# A helical minibinder against a Neisseriales helix-turn-helix protein

The surface covered by this binder was a largely nonpolar stretch of helices and loops, edged with charged side chains, on a helix-turn-helix domain protein from Neisseriales. The 63-residue minibinder laid two helices across it. All structures and binding outcomes described here came from computation, and none was measured.

Target sequence: MPKRNLLKLSPLPIEARFALEALGERITQARKERRLSQREVAEMLGISKTTYVSIEHGRDSAQIGHYARAVWLLDVPGTFLPVPEDDVLALEKGKP

Starting binder: SPGMSASEYAAHTAVALELLDTLIEMGEAAGNPEKARRYRRLFDRTARDFERIHPRMRAREAQ

Here is the predicted structure of the unmutated complex.
């Protein structure tokens, strides 16, 4: 079975859209920390500014490969990984 | 803001794992095994966290 079926096994489309929006926000944050414009990053990736803006907004039309290239280029830290707040506190021995 | 639902966590995890799979492949194709190994460790941690946390969220929601 191809591993790419994980996204096809995901819950309702709206929840996947929220997940992509969260990823886009992390990409935006990494770009701003490096003081790069959207145009500059789009040029580095070899895509249109319009396509890059779609990535930052987590739009369904962007391919996962475009997100991956942005994460790679900007060295986005692993903080984009999902960690529910309540279970993080439990894993950290319940301390605030 | 309210906590994440079990289905939201599953969707976020699925996106993260697909992304990390792609990054691992990119690292291997680029001949950068150190970066590929870093993304593989993140993949493994994300999958392990999901296995541990997701059932607890579902059990809580079933109350």
């Amino acid at each position: 079975m191809p591993k790419r079926n994980l996204l096809k096994l995901s819950p309702l489309p709206i929840e996947a859209r929220f997940a992509l929006e969260a990823l886009g926000e992390r990409i935006t944050q990494a770009r701003k920390e490096r003081r790069l414009s959207q145009r500059e990053v789009a040029e580095m990736l070899g895509i249109s500014k319009t396509t890059y803006v779609s990535i930052e907004h987590g739009r369904d039309s962007a391919q996962i490969g475009h997100y991956a290239r942005a994460v790679w280029l900007l060295d986005v830290p692993g903080t984009f990984l999902p960690v529910p707040e309540d279970d993080v506190l439990a894993l950290e021995k319940g301390k605030p | 803001s309210p906590g994440m639902s079990a289905s939201e966590y599953a969707a976020h995890t699925a996106v993260a794992l697909e992304l990390l799979d792609t990054l691992i492949e990119m690292g291997e194709a680029a001949g950068n095994p150190e970066k590929a190994r870093r993304y593989r460790r993140l993949f493994d941690r994300t999958a392990r966290d999901f296995e541990r946390i997701h059932p607890r969220m579902r059990a809580r929601e079933a109350q």

Each mutant was made from the best design so far, called the baseline, and compared with it. Substitutions were carried forward only where stated.

## 1. M26E/G27F

In the binder's first helix, Met26 lay against target Ala68, Arg69 and Trp72, while Gly27 grazed Trp72. Against the baseline, M26E/G27F was predicted to lose heavily on binding. Glu26 formed a salt bridge with Arg69 and Phe27 met Trp72, but the binder shifted. Lost methionine packing or the added bulk could have been responsible.

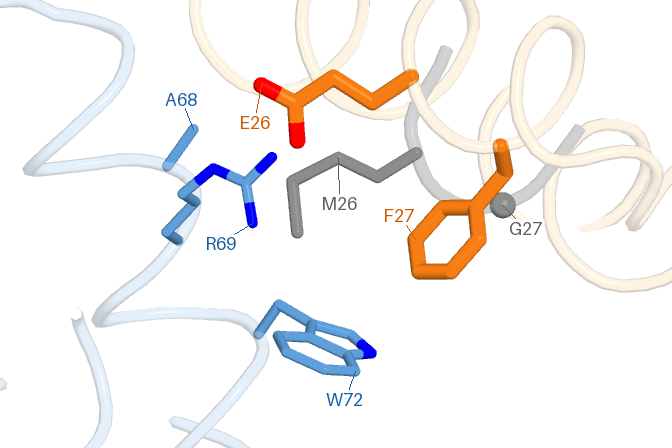
M26E/G27F beside target Ala68, Arg69 and Trp72, with old side chains gray, new ones orange and target residues blue. Here and below, any dashes link polar atoms that lie close in one sampled model; some don't hold up in repeat predictions, and the text doesn't count them.

## 2. L23N/M57F

Binder Leu23 rested on target Ala68, Val71 and Trp72, and Met57, in the second helix, on target Pro84. Predicted binding dropped sharply with L23N/M57F. The binder moved, Asn23 kept only Trp72, and Phe57 lay against target Val83 and Leu91. A polar amide probably suited the nonpolar patch poorly, though its effect was not isolated.

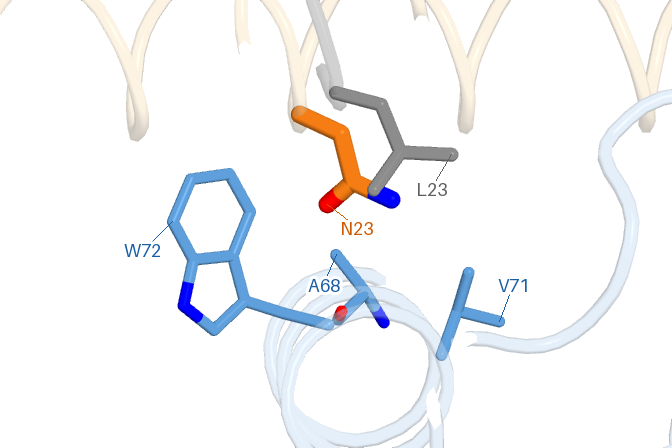
L23N beside target Ala68, Val71 and Trp72.

## 3. S7K

Binder Ser7, early in the first helix, hydrogen-bonded to target Glu15. The prediction for S7K was an improvement, and it became the baseline. Lys7 lay along Glu15, plausibly helped by their opposite charges. Binder Thr13 and Ala14 also gained contact with target Pro2, and Ala14 with target Leu6.

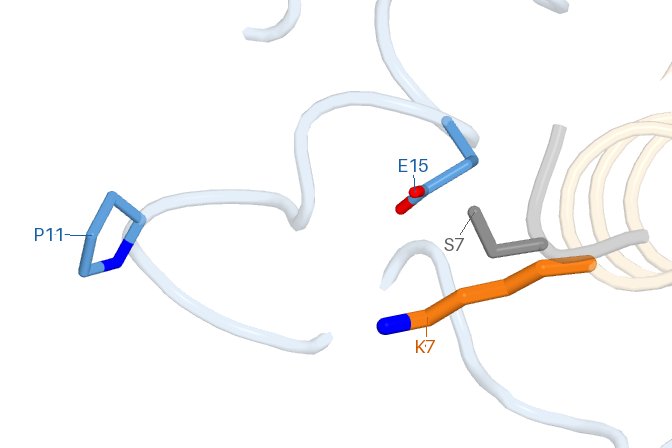
S7K beside target Pro11 and Glu15.

## 4. R60H

Binder Arg60, late in the second helix, formed a salt bridge with target Asp87. R60H was predicted to roughly tie with the baseline and was not kept. His60 only brushed target Leu91, and binder Arg52 lost its pairing with target Glu92, suggesting that neither salt bridge contributed much.

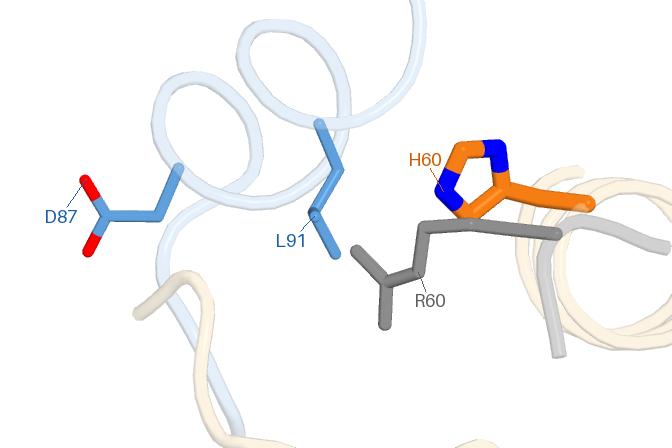
R60H beside target Asp87 and Leu91.

## 5. E18R

Binder Glu18, midway along the first helix, lightly touched target Arg4 and Asn5. With E18R, modelled binding fell. Arg18 just reached target Ile64, and the recently gained contacts with target Pro2 and Leu6 disappeared. A positive charge near Arg4 may have repelled the target's N-terminal segment.

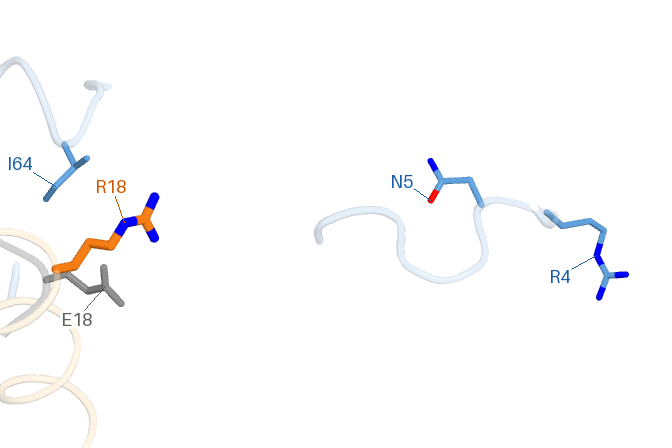
E18R beside target Arg4, Asn5 and Ile64.

## 6. K7N/H12L

Binder Lys7 lay along target Glu15, and His12 against target Phe18, Ala19 and Pro82. The computed result for K7N/H12L was a large setback. Asn7 had no lasting contact, while Leu12 met target Glu15, Ala19 and Leu81 in a shifted complex. Removing the charge, the ring or both may have loosened this end of the helix.

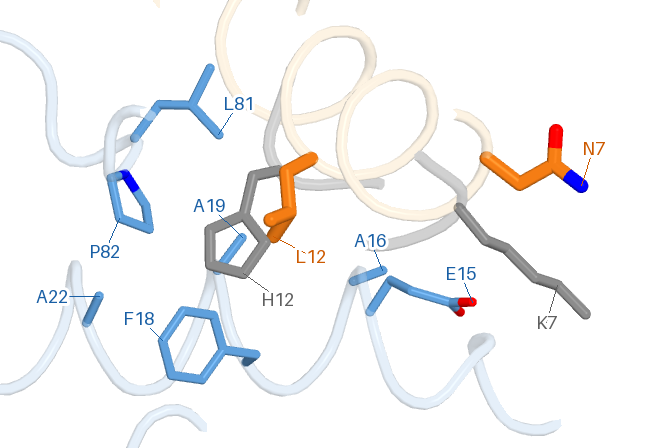
K7N/H12L among target Glu15, Phe18, Ala19, Leu81 and Pro82.

## 7. H12Y/T22L

Binder His12 sat against target Phe18, Ala19 and Pro82, and Thr22 against target Ala68. H12Y/T22L was expected to lose to the baseline on binding. Yet Tyr12 added contacts, including a hydrogen bond to the backbone of target Phe80, and Leu22 reached target Ile64. The loss of packing on target Pro2 may have outweighed these local gains.

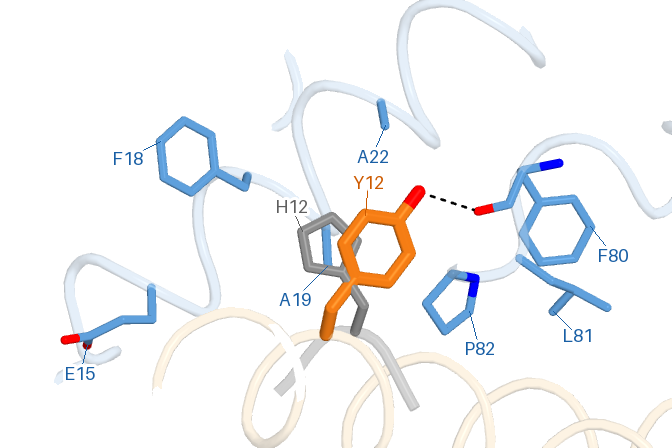
H12Y among target Phe18, Ala19, Ala22, Phe80, Leu81 and Pro82.

## 8. L23W/K35Y

Binder Leu23 touched target Ala68, Val71, Trp72 and Phe80, while Lys35, in the second helix, leaned on Trp72 and hydrogen-bonded to its backbone. Predicted binding declined with L23W/K35Y. Trp23 kept the same neighbors and bonded to the Ala68 backbone, but Tyr35 lacked the lysine's hydrogen bond. The binder shifted, perhaps to accommodate the rings.

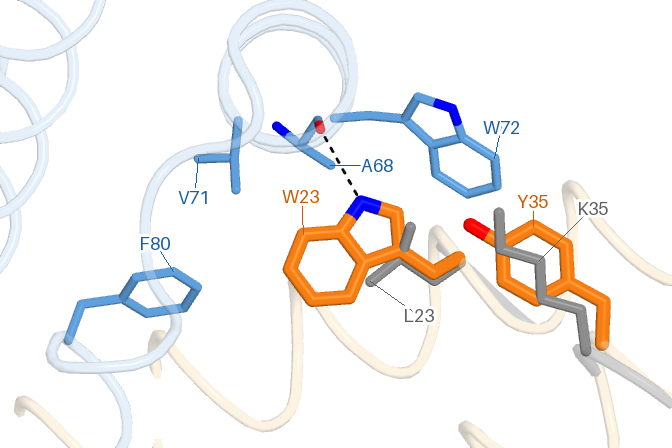
L23W/K35Y beside target Ala68, Val71, Trp72 and Phe80, with the old binder superimposed on the new pose.

## 9. E18D/K35R

Binder Glu18 grazed target Arg4 and Asn5, and Lys35 held target Trp72. E18D/K35R amounted to a predicted improvement and became the baseline. Asp18 formed a salt bridge with Arg4, which also bonded to the backbone of binder Leu17. Arg35 preserved the Trp72 interactions and paired with target Asp75. Either new charge pair could explain the gain.

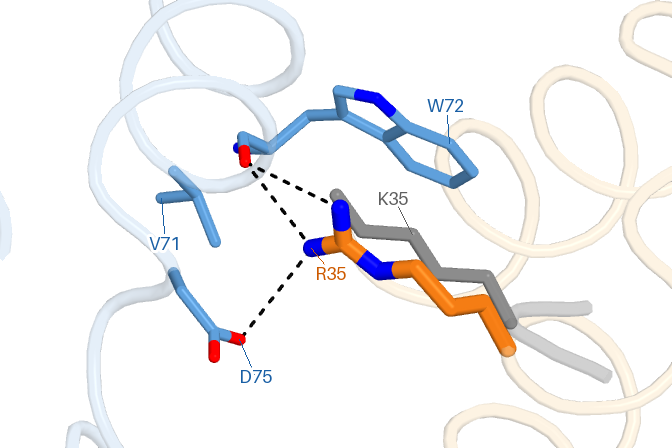
K35R beside target Val71, Trp72 and Asp75.

## 10. H12F/E51W

Binder His12 contacted target Phe18, Ala19, Leu81 and Pro82, and Glu51, in the second helix, hydrogen-bonded to the backbone of target Met1. Against the baseline, H12F/E51W lost on predicted binding. Phe12 kept all those neighbors except Leu81, but Trp51 found no stable partner. Contacts with target Pro2 and Leu6 also went, suggesting a looser hold on the N-terminal segment.

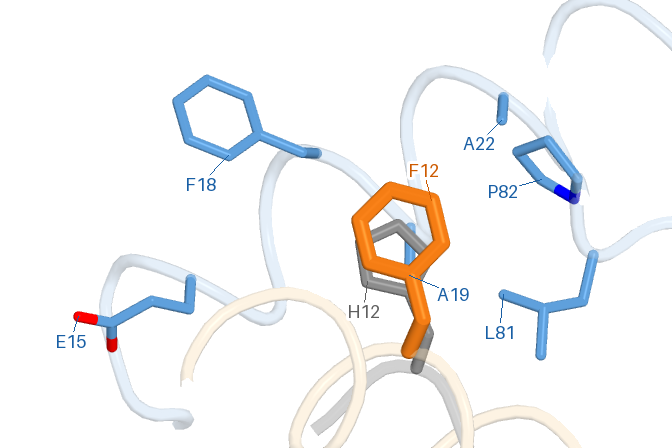
H12F among target Phe18, Ala19, Leu81 and Pro82.

## 11. H12Y/T13V

Binder His12 lay between target Phe18 and Ala19 on a helix and Leu81 and Pro82 on a loop, while Thr13 touched target Pro2. Computed binding fell steeply with H12Y/T13V. Tyr12 lost Leu81, and Val13 merely brushed Pro82. The binder moved and its Ala14 left target Pro2 and Leu6, which probably contributed.

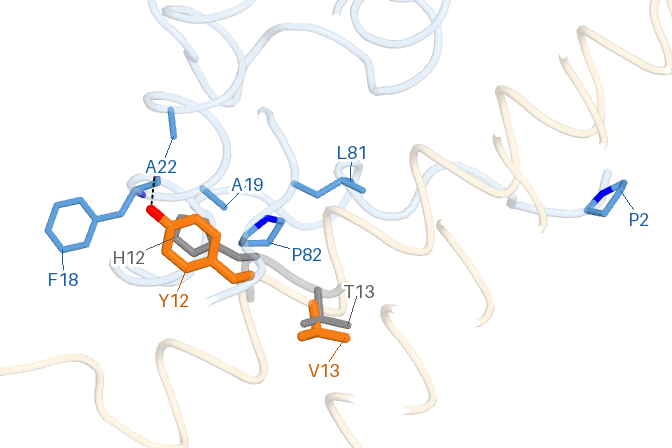
H12Y/T13V among target Pro2, Phe18, Ala19, Leu81 and Pro82.

## 12. L19D

Binder Leu19, in the first helix, nestled among target Leu23, Ile64, Tyr67, Ala68, Val71 and Phe80. L19D was a severe predicted setback. The binder could no longer be placed reliably, most likely because burying a carboxylate in this hydrophobic pocket would strip away its water without supplying a countercharge.

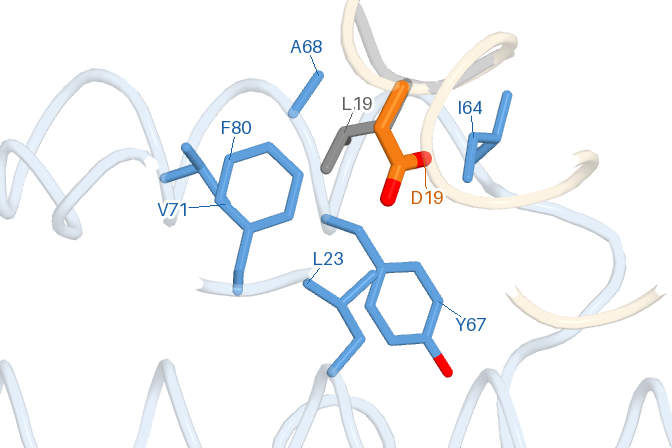
L19D superimposed on the earlier pose, among target Leu23, Ile64, Tyr67, Ala68, Val71 and Phe80.

## 13. H12Y/V15I

Binder His12 touched target Phe18, Ala19, Leu81 and Pro82, and Val15, a turn along, shared Ala19. H12Y/V15I was predicted to lose to the baseline by a wide margin. Tyr12 bonded to the backbone of target Phe80 but left Phe18, while Ile15 exchanged Ala19 for target Leu7, Ala16 and Leu20. Packing on target Pro2 was again lost, possibly a cost of the larger side chains.

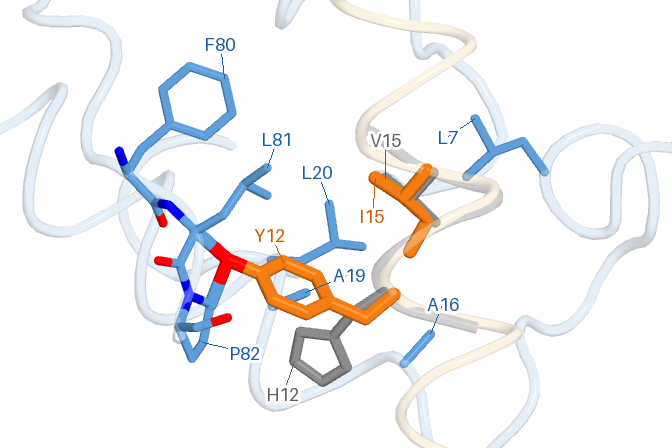
H12Y/V15I among target Leu7, Ala16, Ala19, Leu20, Phe80, Leu81 and Pro82.

## 14. S1G/R38W

Binder Ser1 had no consistent contact, and Arg38, in the second helix, paired with target Asp75. Predicted binding rose with S1G/R38W, which became the baseline. Trp38 lay against target Leu91, Glu92, Lys95 and Pro96, and binder Glu34 also reached Pro96. Since Gly1 remained unengaged, the broad indole surface was a plausible explanation, although neither substitution was tried alone.

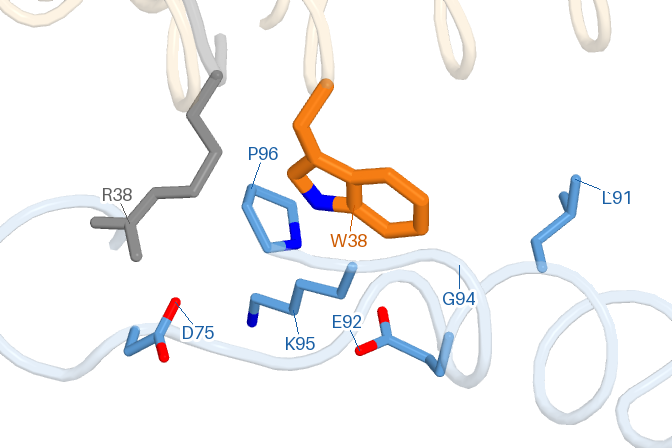
R38W among target Asp75, Leu91, Glu92, Lys95 and Pro96.

## 15. A10M/T13D

Binder Ala10 grazed target Pro2, and Thr13 rested on it. The modelled outcome of A10M/T13D was a major setback. Met10 made no lasting contact, Asp13 only skimmed target Pro82, and binder Ala14 lost target Pro2 and Leu6. Extra bulk or charge may have displaced the target's N-terminal segment.

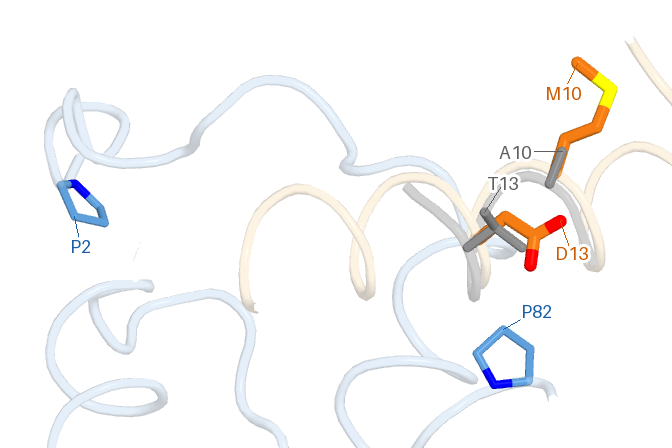
A10M/T13D beside target Pro2 and Pro82.

## 16. E8S/R35E

Binder Glu8 lightly touched target Glu15 and Phe18, while Arg35 held target Trp72 and Asp75. Against the baseline, E8S/R35E was expected to bind far more weakly. No dependable arrangement of the complex emerged. Repulsion between Glu35 and Asp75 was a likely cause, though a role for Ser8 could not be excluded.

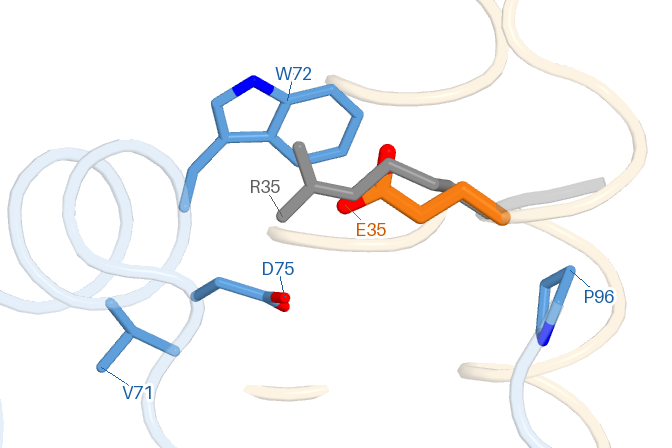
R35E superimposed on the earlier pose, beside target Val71, Trp72, Asp75 and Pro96.

## 17. L19Q/L23Y

Binder Leu19 occupied the hydrophobic pocket, and binder Leu23 covered target Ala68, Val71 and Trp72 beside it. Predicted binding plunged with L19Q/L23Y, and the binder's position became uncertain. A buried amide, an oversized ring or both probably disrupted the nonpolar fit.

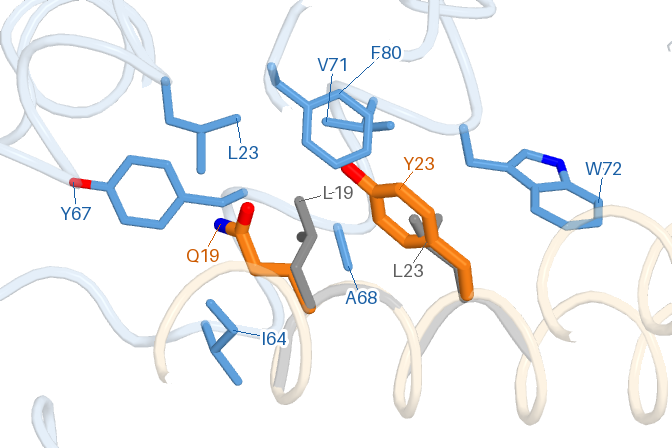
L19Q/L23Y superimposed on the earlier pose, among target Leu23, Ile64, Tyr67, Ala68, Val71, Trp72 and Phe80.

## 18. T13G

Binder Thr13 lay against target Pro2. T13G was predicted to be an essentially neutral change and was not kept. Gly13 only brushed target Pro2 and Pro82, and binder Leu17 lost its backbone bond to target Arg4. The threonine therefore seemed dispensable, so the earlier losses involving this position may have reflected the incoming side chains or their companion substitutions.

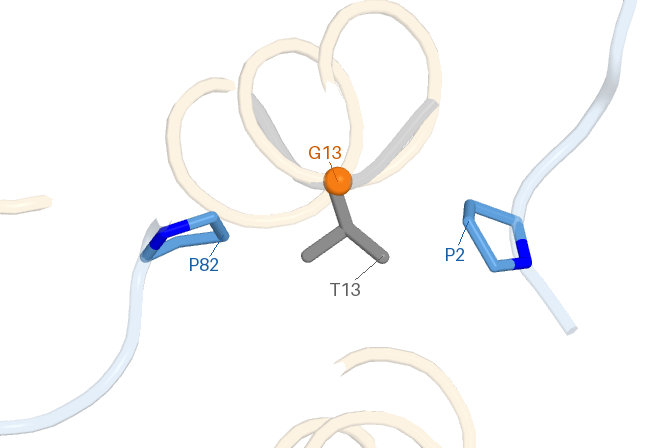
T13G beside target Pro2 and Pro82.

## The resulting design and the target's preferences

The best design was mutant 14, carrying S1G/S7K/E18D/K35R/R38W. It was predicted to bind far better than the starting binder, with a confidently modelled interface.

Final binder: GPGMSAKEYAAHTAVALDLLDTLIEMGEAAGNPERARWYRRLFDRTARDFERIHPRMRAREAQ

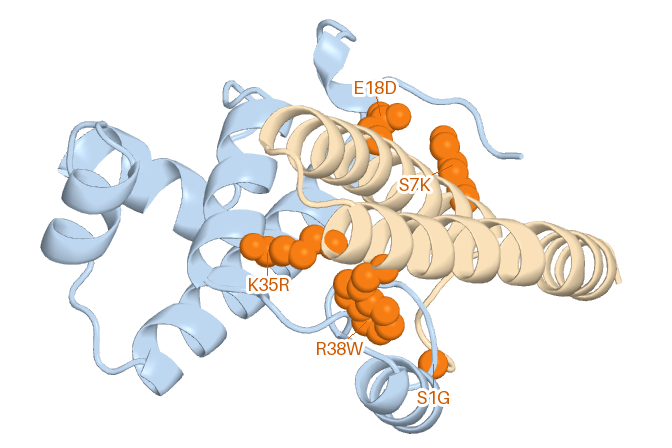
The final complex, with the target pale blue, the binder pale orange and side chains that differ from the start as orange spheres.

The predictions favored a nonpolar center, with binder Leu19 in the hydrophobic pocket and binder Leu23 and Met26 over target Ala68 and Trp72. Around it they favored complementary charges: binder Lys7 at target Glu15, binder Asp18 at target Arg4, and binder Arg35 at target Asp75. Binder Trp38 extended the packing to the target's C-terminal end. Of the retained substitutions, only S7K was assessed alone.

The predictions disfavored polar residues in the center, large rings at binder position 23, a positive charge at 18 and a negative one at 35. They also favored keeping binder His12, although it, like positions 23, 26 and 35, was only changed alongside another residue. Added local contacts were no guarantee of progress, and every mutant seen to separate binder Ala14 from target Pro2 was predicted to bind worse.